# Mutating a minibinder against a phage protein

A proline sits in a helix of the target, a phage protein, beside a strand whose backbone is open to pairing. An 80-residue minibinder is modelled against this site. All structures and effects on binding described here come from computation, not measurement.

Target sequence: MLELSIENIIKPMKTQGKTRVTGSIGDQAIRINLDGLVIHYNGQGLLLETIPGTYGGKRYFFVCPDCERRCRKLFKASHAFACGSCQKVHQATLNRSKTDCCYYWQLAFKECLKVNPEARHIHGYYSRDDFPKRPKYMRLTKYLYHWRRFHYYMDKGDRYWL

Starting binder: QPSLYVKKTKNGQFLLLLFTDDEEEESEELFRRFGRIGRIAVRRMKELPPSDEPIVIELPSFEPAAVDAALEAAVAARRQ

Backbone model:
């Protein structure tokens, strides 16, 4: 089972002073974008999150694709990355793919509601093009955080639909 | 100068990161070029004893022969 450790990625990037890098793991390309808070690997986008460091720096974490908790490690089984706990549970829930897609599509809509509380959707599916415009009072970093989570959940829901 | 960061994962694969000063672009060309560099690196790194320590190798260019020579020298230096 492939294991990704956030520290193994962040440490060399900080040493080089880079926020973007291209690489590979096991013949599969990886692209890391710390400004965009995303890692692309094998057709999958992995969300990142930061908290303030002790002396003004940033600490990076994965956002678990399944449980959404901050984690330092993700594990890939046959189909997707998740934290260690979710990898055990995910294998047990394979026959719930349609229920899982609707769950994630509703999570995507909740991100829309955090940007615009009056957001609406049609027929239980929110279009990728319907993500709200940024309100005047909202900081750009907060807006982009919700935007990235929205697209992540849409992609995840769509994958479980098939 | 470009450099290649190499770290062995716990499942026996290699994390490779290519650091360069020349590009900040996300490009398909860099992806295609890196795939060959990565295969050379994996082959050469298998000649070393197992280690969890990362290795950084300076690359004089992205030419396969130059990459192979840089990796061969790095392997030879670490065997001593």
């Amino acid at each position: 089972m492939l294991e990704l450790s956030i520290e193994n990625i962040i440490k060399p990037m900080k040493t080089q002073g880079k926020t973007r890098v291209t690489g590979s793991i096991g013949d599969q390309a990886i692209r890391i974008n710390l400004d965009g808070l995303v890692i692309h690997y094998n057709g999958q986008g992995l969300l990142l999150e930061t908290i303030p460091g002790t002396y003004g720096g940033k600490r990076y974490f994965f956002v678990c694709p399944d449980c959404e908790r901050r984690c330092r490690k993700l594990f890939k089984a046959s189909h997707a990355f998740a934290c260690g706990s979710c990898q055990k549970v995910h294998q047990a829930t394979l026959n719930r793919s349609k229920t899982d897609c609707c769950y994630y599509w509703q999570l995507a809509f909740k991100e829309c509601l955090k940007v615009n509380p009056e957001a609406r959707h049609i027929h239980g599916y929110y279009s990728r093009d319907d993500f709200p415009k940024r309100p005047k009072y909202m900081r750009l970093t907060k807006y982009l955080y919700h935007w990235r989570r929205f697209h992540y959940y849409m992609d995840k829901g769509d994958r479980y639909w098939l | 100068q470009p450099s290649l960061y190499v770290k062995k994962t716990k499942n026996g694969q290699f994390l490779l990161l290519l650091f360069t000063d020349d590009e900040e672009e996300e490009s398909e060309e860099l992806f295609r070029r890196f795939g060959r560099i990565g295969r050379i690196a994996v082959r050469r790194m298998k000649e070393l004893p197992p280690s969890d320590e990362p290795i950084v190798i300076e690359l004089p260019s992205f030419e396969p022969a130059a990459v192979d020579a840089a990796l061969e020298a790095a392997v030879a230096a670490r065997r001593q």

At the start, the binder's second strand pairs with target T22 and S24, while its second helix rests against the target's sheet. Each variant is compared with the parent, the best design so far. Mutations always refer to the binder.

## L18Q

L18Q comes out far behind in the prediction. In the parent, L18 on the second strand makes a backbone hydrogen bond with target T22, but the variant cannot be placed reliably. Glutamine has the same backbone groups, so leucine's nonpolar side chain may help hold the strand in position.

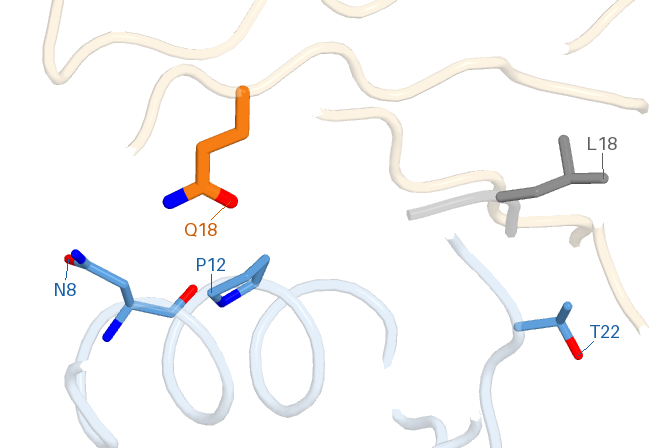
L18Q overlaid on the parent's pose, with the old side chain gray, the new one orange, and target N8, P12 and T22 blue. Throughout, dashed lines are the polar contacts of just the one model drawn; the text goes by what most predictions agree on, which may be fewer bonds.

## N11G+F14V

N11G+F14V is more likely to bind, by the model, and becomes the parent. Loop position 11 gives up its contact with target L2, which binder Q13 takes over. On the second strand, F14 only grazed the target, whereas V14 forms a backbone hydrogen bond with target G26.

Binder K7 also gains a hydrogen bond to target N8, and binder K10 no longer lies near the like charge of target K73. Valine favors strands and may extend the pairing, although neither mutation can be credited alone.

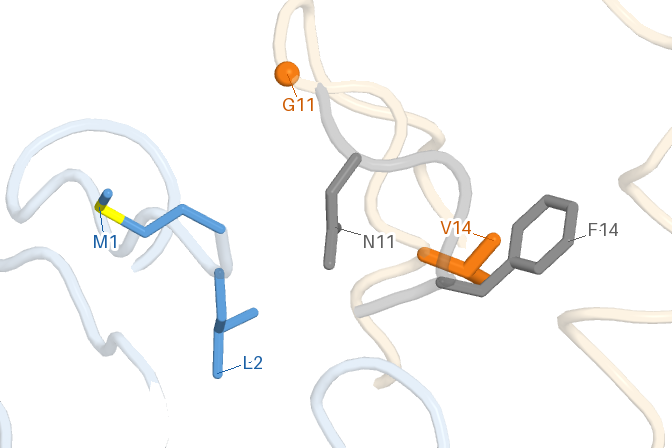
N11G+F14V, with target M1 and L2.

## Y5I+D21N

The prediction puts Y5I+D21N behind the parent. On the first strand, I5 touches target P12 as tyrosine did. Neutral N21 loses the loop's salt bridge to target K18, though binder D22 forms one instead. The cost could come from the smaller side chain at position 5, the lost charge, or both.

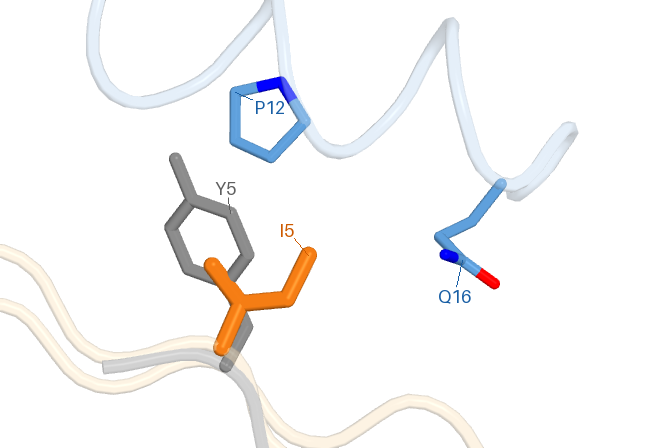
Y5I, with target P12 and Q16.

## F19D+G35Y

With F19D+G35Y, the design is far less likely to bind, by the model, and has no dependable placement. The parent's F19, on the second strand, nestles among target P12, M13, Q16, K18 and V21. Aspartate would put a charge into this largely nonpolar pocket. In the second helix, G35 skims target D27 and A29, where tyrosine may not fit. Either change could be responsible.

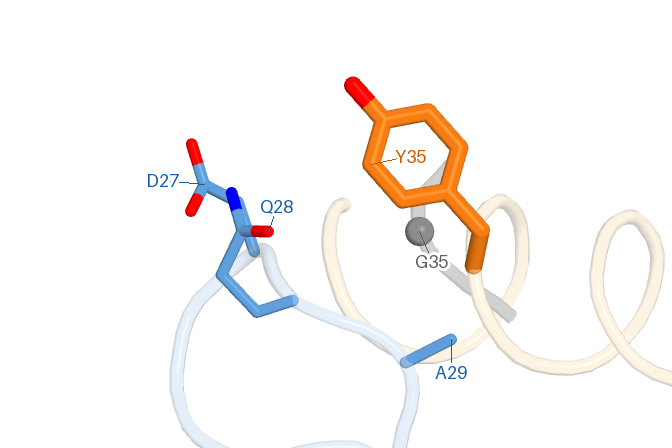
G35Y overlaid on the parent's pose, with target D27, Q28 and A29.

## E25A

E25A comes out ahead in the prediction and is carried forward. The glutamate in the first helix had no consistent partner, while alanine lies against target R20 and V21. Binder D22 now also meets target R20, and binder L18 and L30 pack against target T22. The small side chain seems to let this region settle closer, outweighing the lost salt bridge between binder D21 and target K18.

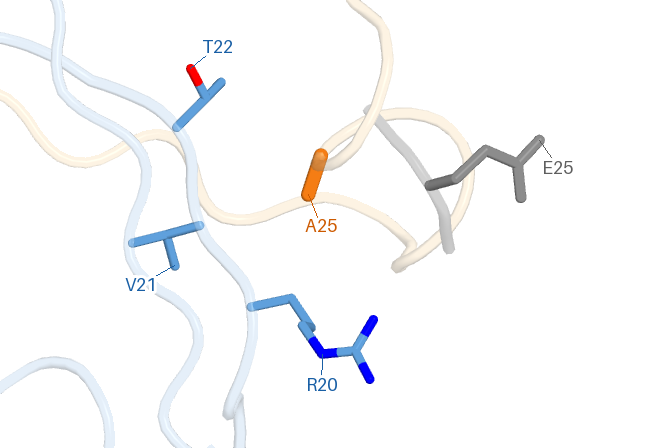
E25A, with the old binder overlaid on the new pose beside target R20, V21 and T22.

## F19L

F19L falls far behind in the prediction. Of the pocket that phenylalanine occupied, leucine reaches only target Q16, and a new salt bridge from binder D22 to target K18 does not compensate. Being hydrophobic is apparently not enough without the reach and flat face of the ring.

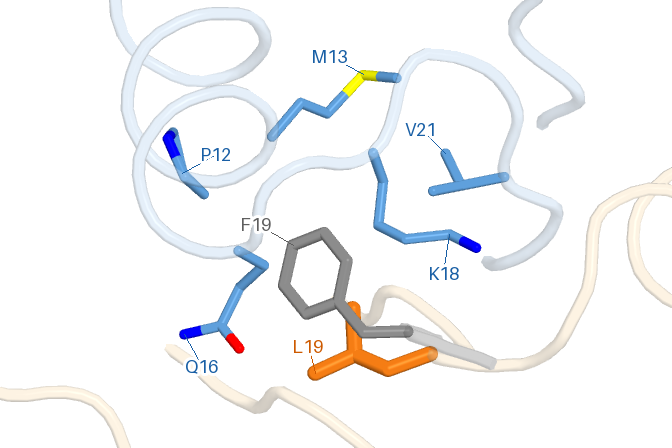
F19L, with target P12, M13, Q16, K18 and V21.

## F19I

By the model, F19I is much less likely to bind. Isoleucine keeps contact with target Q16 and K18 but loses P12, M13 and V21, the most hydrophobic part of the pocket. Since isoleucine suits strands well, poor filling is the likelier explanation.

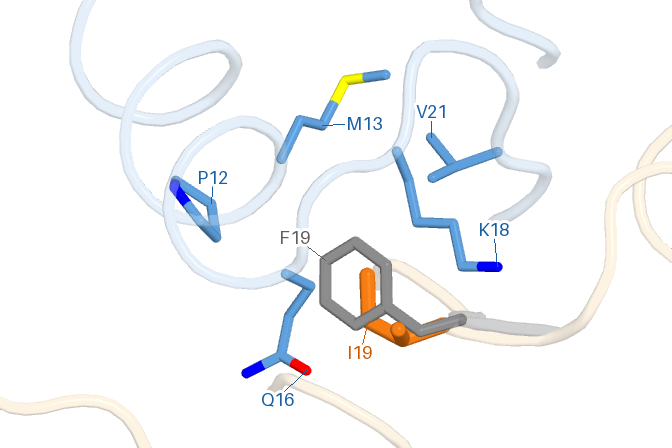
F19I, with target P12, M13, Q16, K18 and V21.

## L16H+L18S

L16H+L18S lands far behind the parent in the prediction. The two leucines pair through their backbones with target S24 and T22 and also pack against them. With both made polar, the model finds no convincing arrangement. This agrees with L18Q in suggesting that the strand needs nonpolar support, though the share due to L16H is unknown.

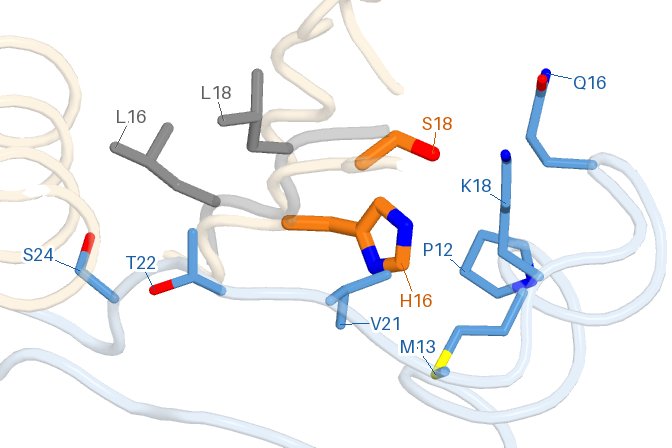
L16H+L18S overlaid on the parent's pose, with target residues including V21, T22 and S24.

## D21S

D21S comes out level in the prediction and is not kept. In this parent, loop residue D21 only brushes target K18, so there is probably little to lose. Serine makes no lasting contact, and binder D22 slips off target R20 without evident cost.

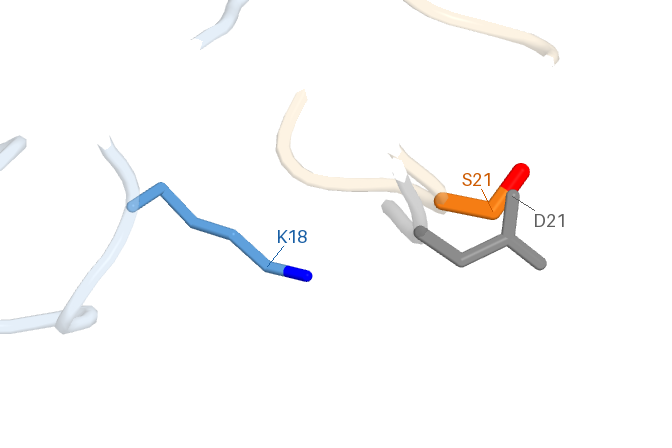
D21S, with target K18.

## F34A

The model rates F34A more likely to bind, making it the new parent. From the second helix, F34 spread across target T22, G23, S24 and A29, whereas alanine touches only G23. Elsewhere, binder A25 gains a backbone hydrogen bond to target T22, binder L17 reaches target V21 in place of A25, and binder E26 packs against target R20.

The ring may have propped the helix away from the sheet. A residue with many contacts can still stand in the way of a better overall fit.

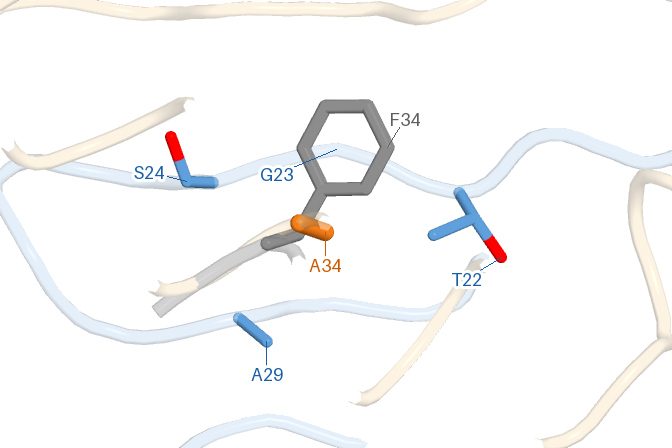
F34A, with target T22, G23, S24 and A29.

## E26D

E26D drops far behind in the prediction. In the first helix, E26 both lies along target R20 and forms a salt bridge with it. Aspartate keeps the bridge and adds a backbone hydrogen bond to target R31, but loses the packing.

The binder also shifts, breaking the contacts of its K7, L16 and R39 with target N8, S24 and D27, respectively. A side chain shorter by one carbon may satisfy the charge only by pulling the rest out of place.

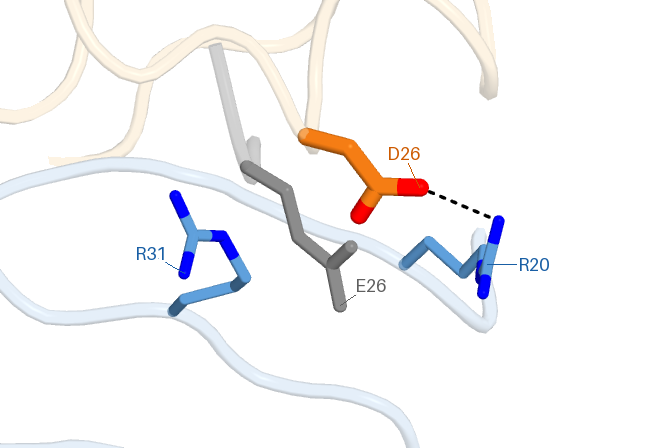
E26D, with the old binder overlaid on the new pose beside target R20 and R31.

## L17Y

L17Y is about as likely to bind as the parent, by the model, so leucine stays. Tyrosine retains this strand position's contacts with target P12 and V21, adds M13 and I32, and hydrogen bonds to the backbone of target I9. However, binder K7 and L15 let go of target N8, and binder Q13 leaves target L2. The gains and losses appear to cancel.

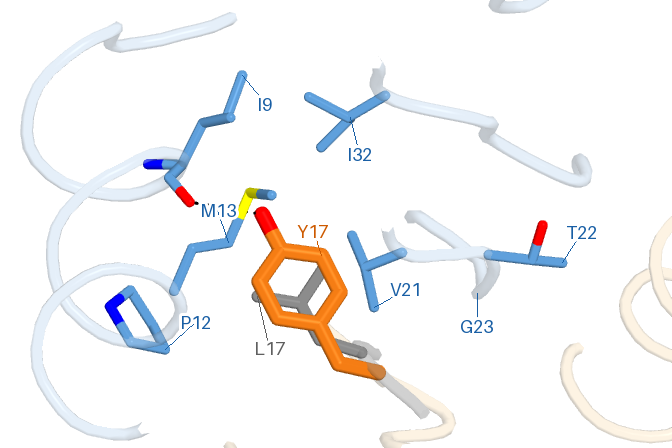
L17Y, with target residues including I9, P12, M13, V21 and I32.

## E28D

The prediction is essentially unchanged by E28D, and the parent stands. Either acid forms a salt bridge from the second helix to target R31. Side-chain length seems to matter much less here than at position 26.

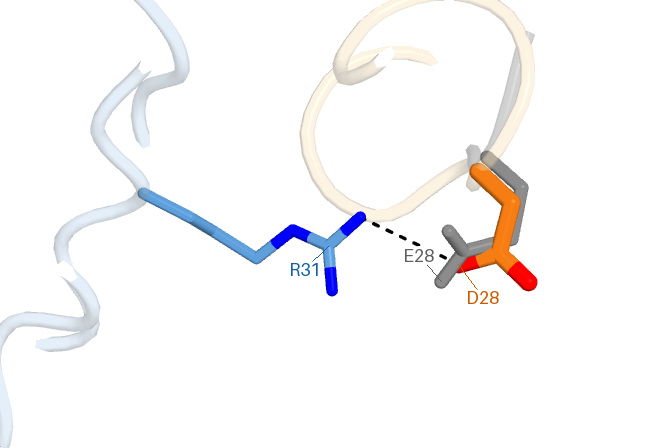
E28D, with target R31.

## V14N+F19T

V14N+F19T comes out behind in the prediction. N14 preserves the backbone hydrogen bond with target G26, but T19 touches only K18 of the target's pocket, and binder L17 loses target V21. The emptied pocket is the probable cause, given the other variants at position 19. The contacts do not explain why this setback is smaller than theirs.

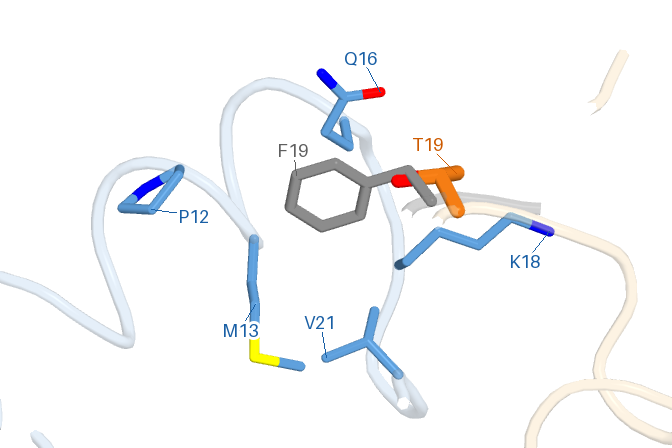
F19T, with target P12, M13, Q16, K18 and V21.

## F31Y

F31Y runs even with the parent in the prediction and is not adopted. Both rings reach from the second helix to target A29, I30 and R31. Tyrosine also touches target T22, while binder L16 loses its packing against target S24. This patch seems to accept a hydroxyl without rewarding it.

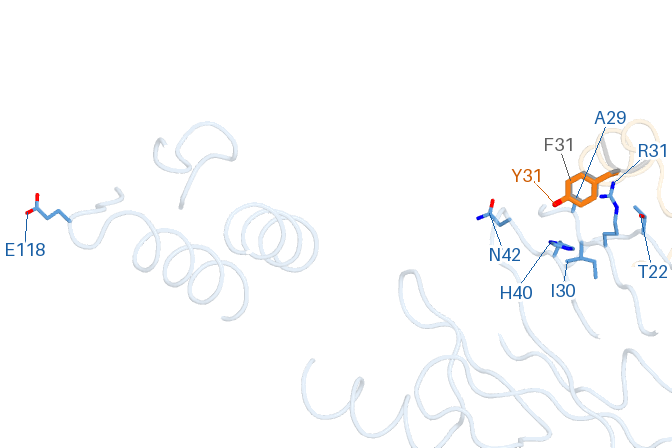
F31Y, with target residues including T22, A29, I30 and R31.

## The design with N11G+F14V+E25A+F34A

The best design carries N11G+F14V+E25A+F34A. It comes out far ahead of the start in the prediction, and its interface is modelled with confidence.

Final binder: QPSLYVKKTKGGQVLLLLFTDDEEAESEELFRRAGRIGRIAVRRMKELPPSDEPIVIELPSFEPAAVDAALEAAVAARRQ

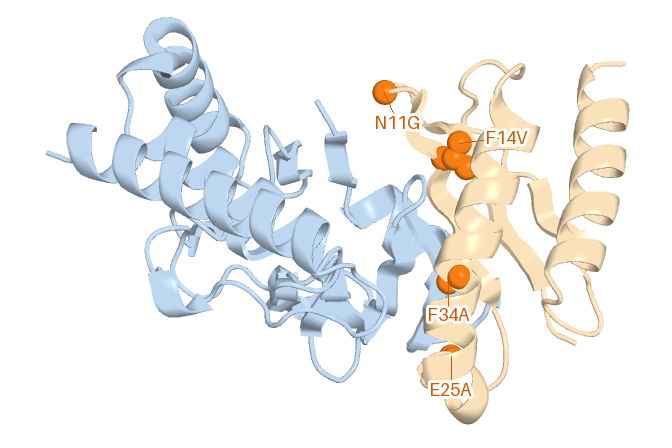
The final complex, with the target pale blue, the binder pale orange, and side chains that differ from the start as orange spheres.

## What this target wants from a binder

The predictions favor a binder strand whose positions 14, 16 and 18 pair with the backbone of target G26, S24 and T22. Leucines at 16 and 18 suit this strand, as does valine at 14 together with glycine at 11. Binder position 19 does best with phenylalanine filling the pocket beside target P12, while position 17 accepts leucine or tyrosine.

In the binder's helices, the model prefers alanine at 25 and 34, close to the target's sheet. It favors glutamate at 26 for target R20, accepts either acid at 28 for target R31, and takes phenylalanine or tyrosine at 31.

The changes to avoid, by these predictions, are making position 18 polar, replacing the ring at 19 with a smaller side chain, shortening the acid at 26, and restoring the larger residues at 25 and 34.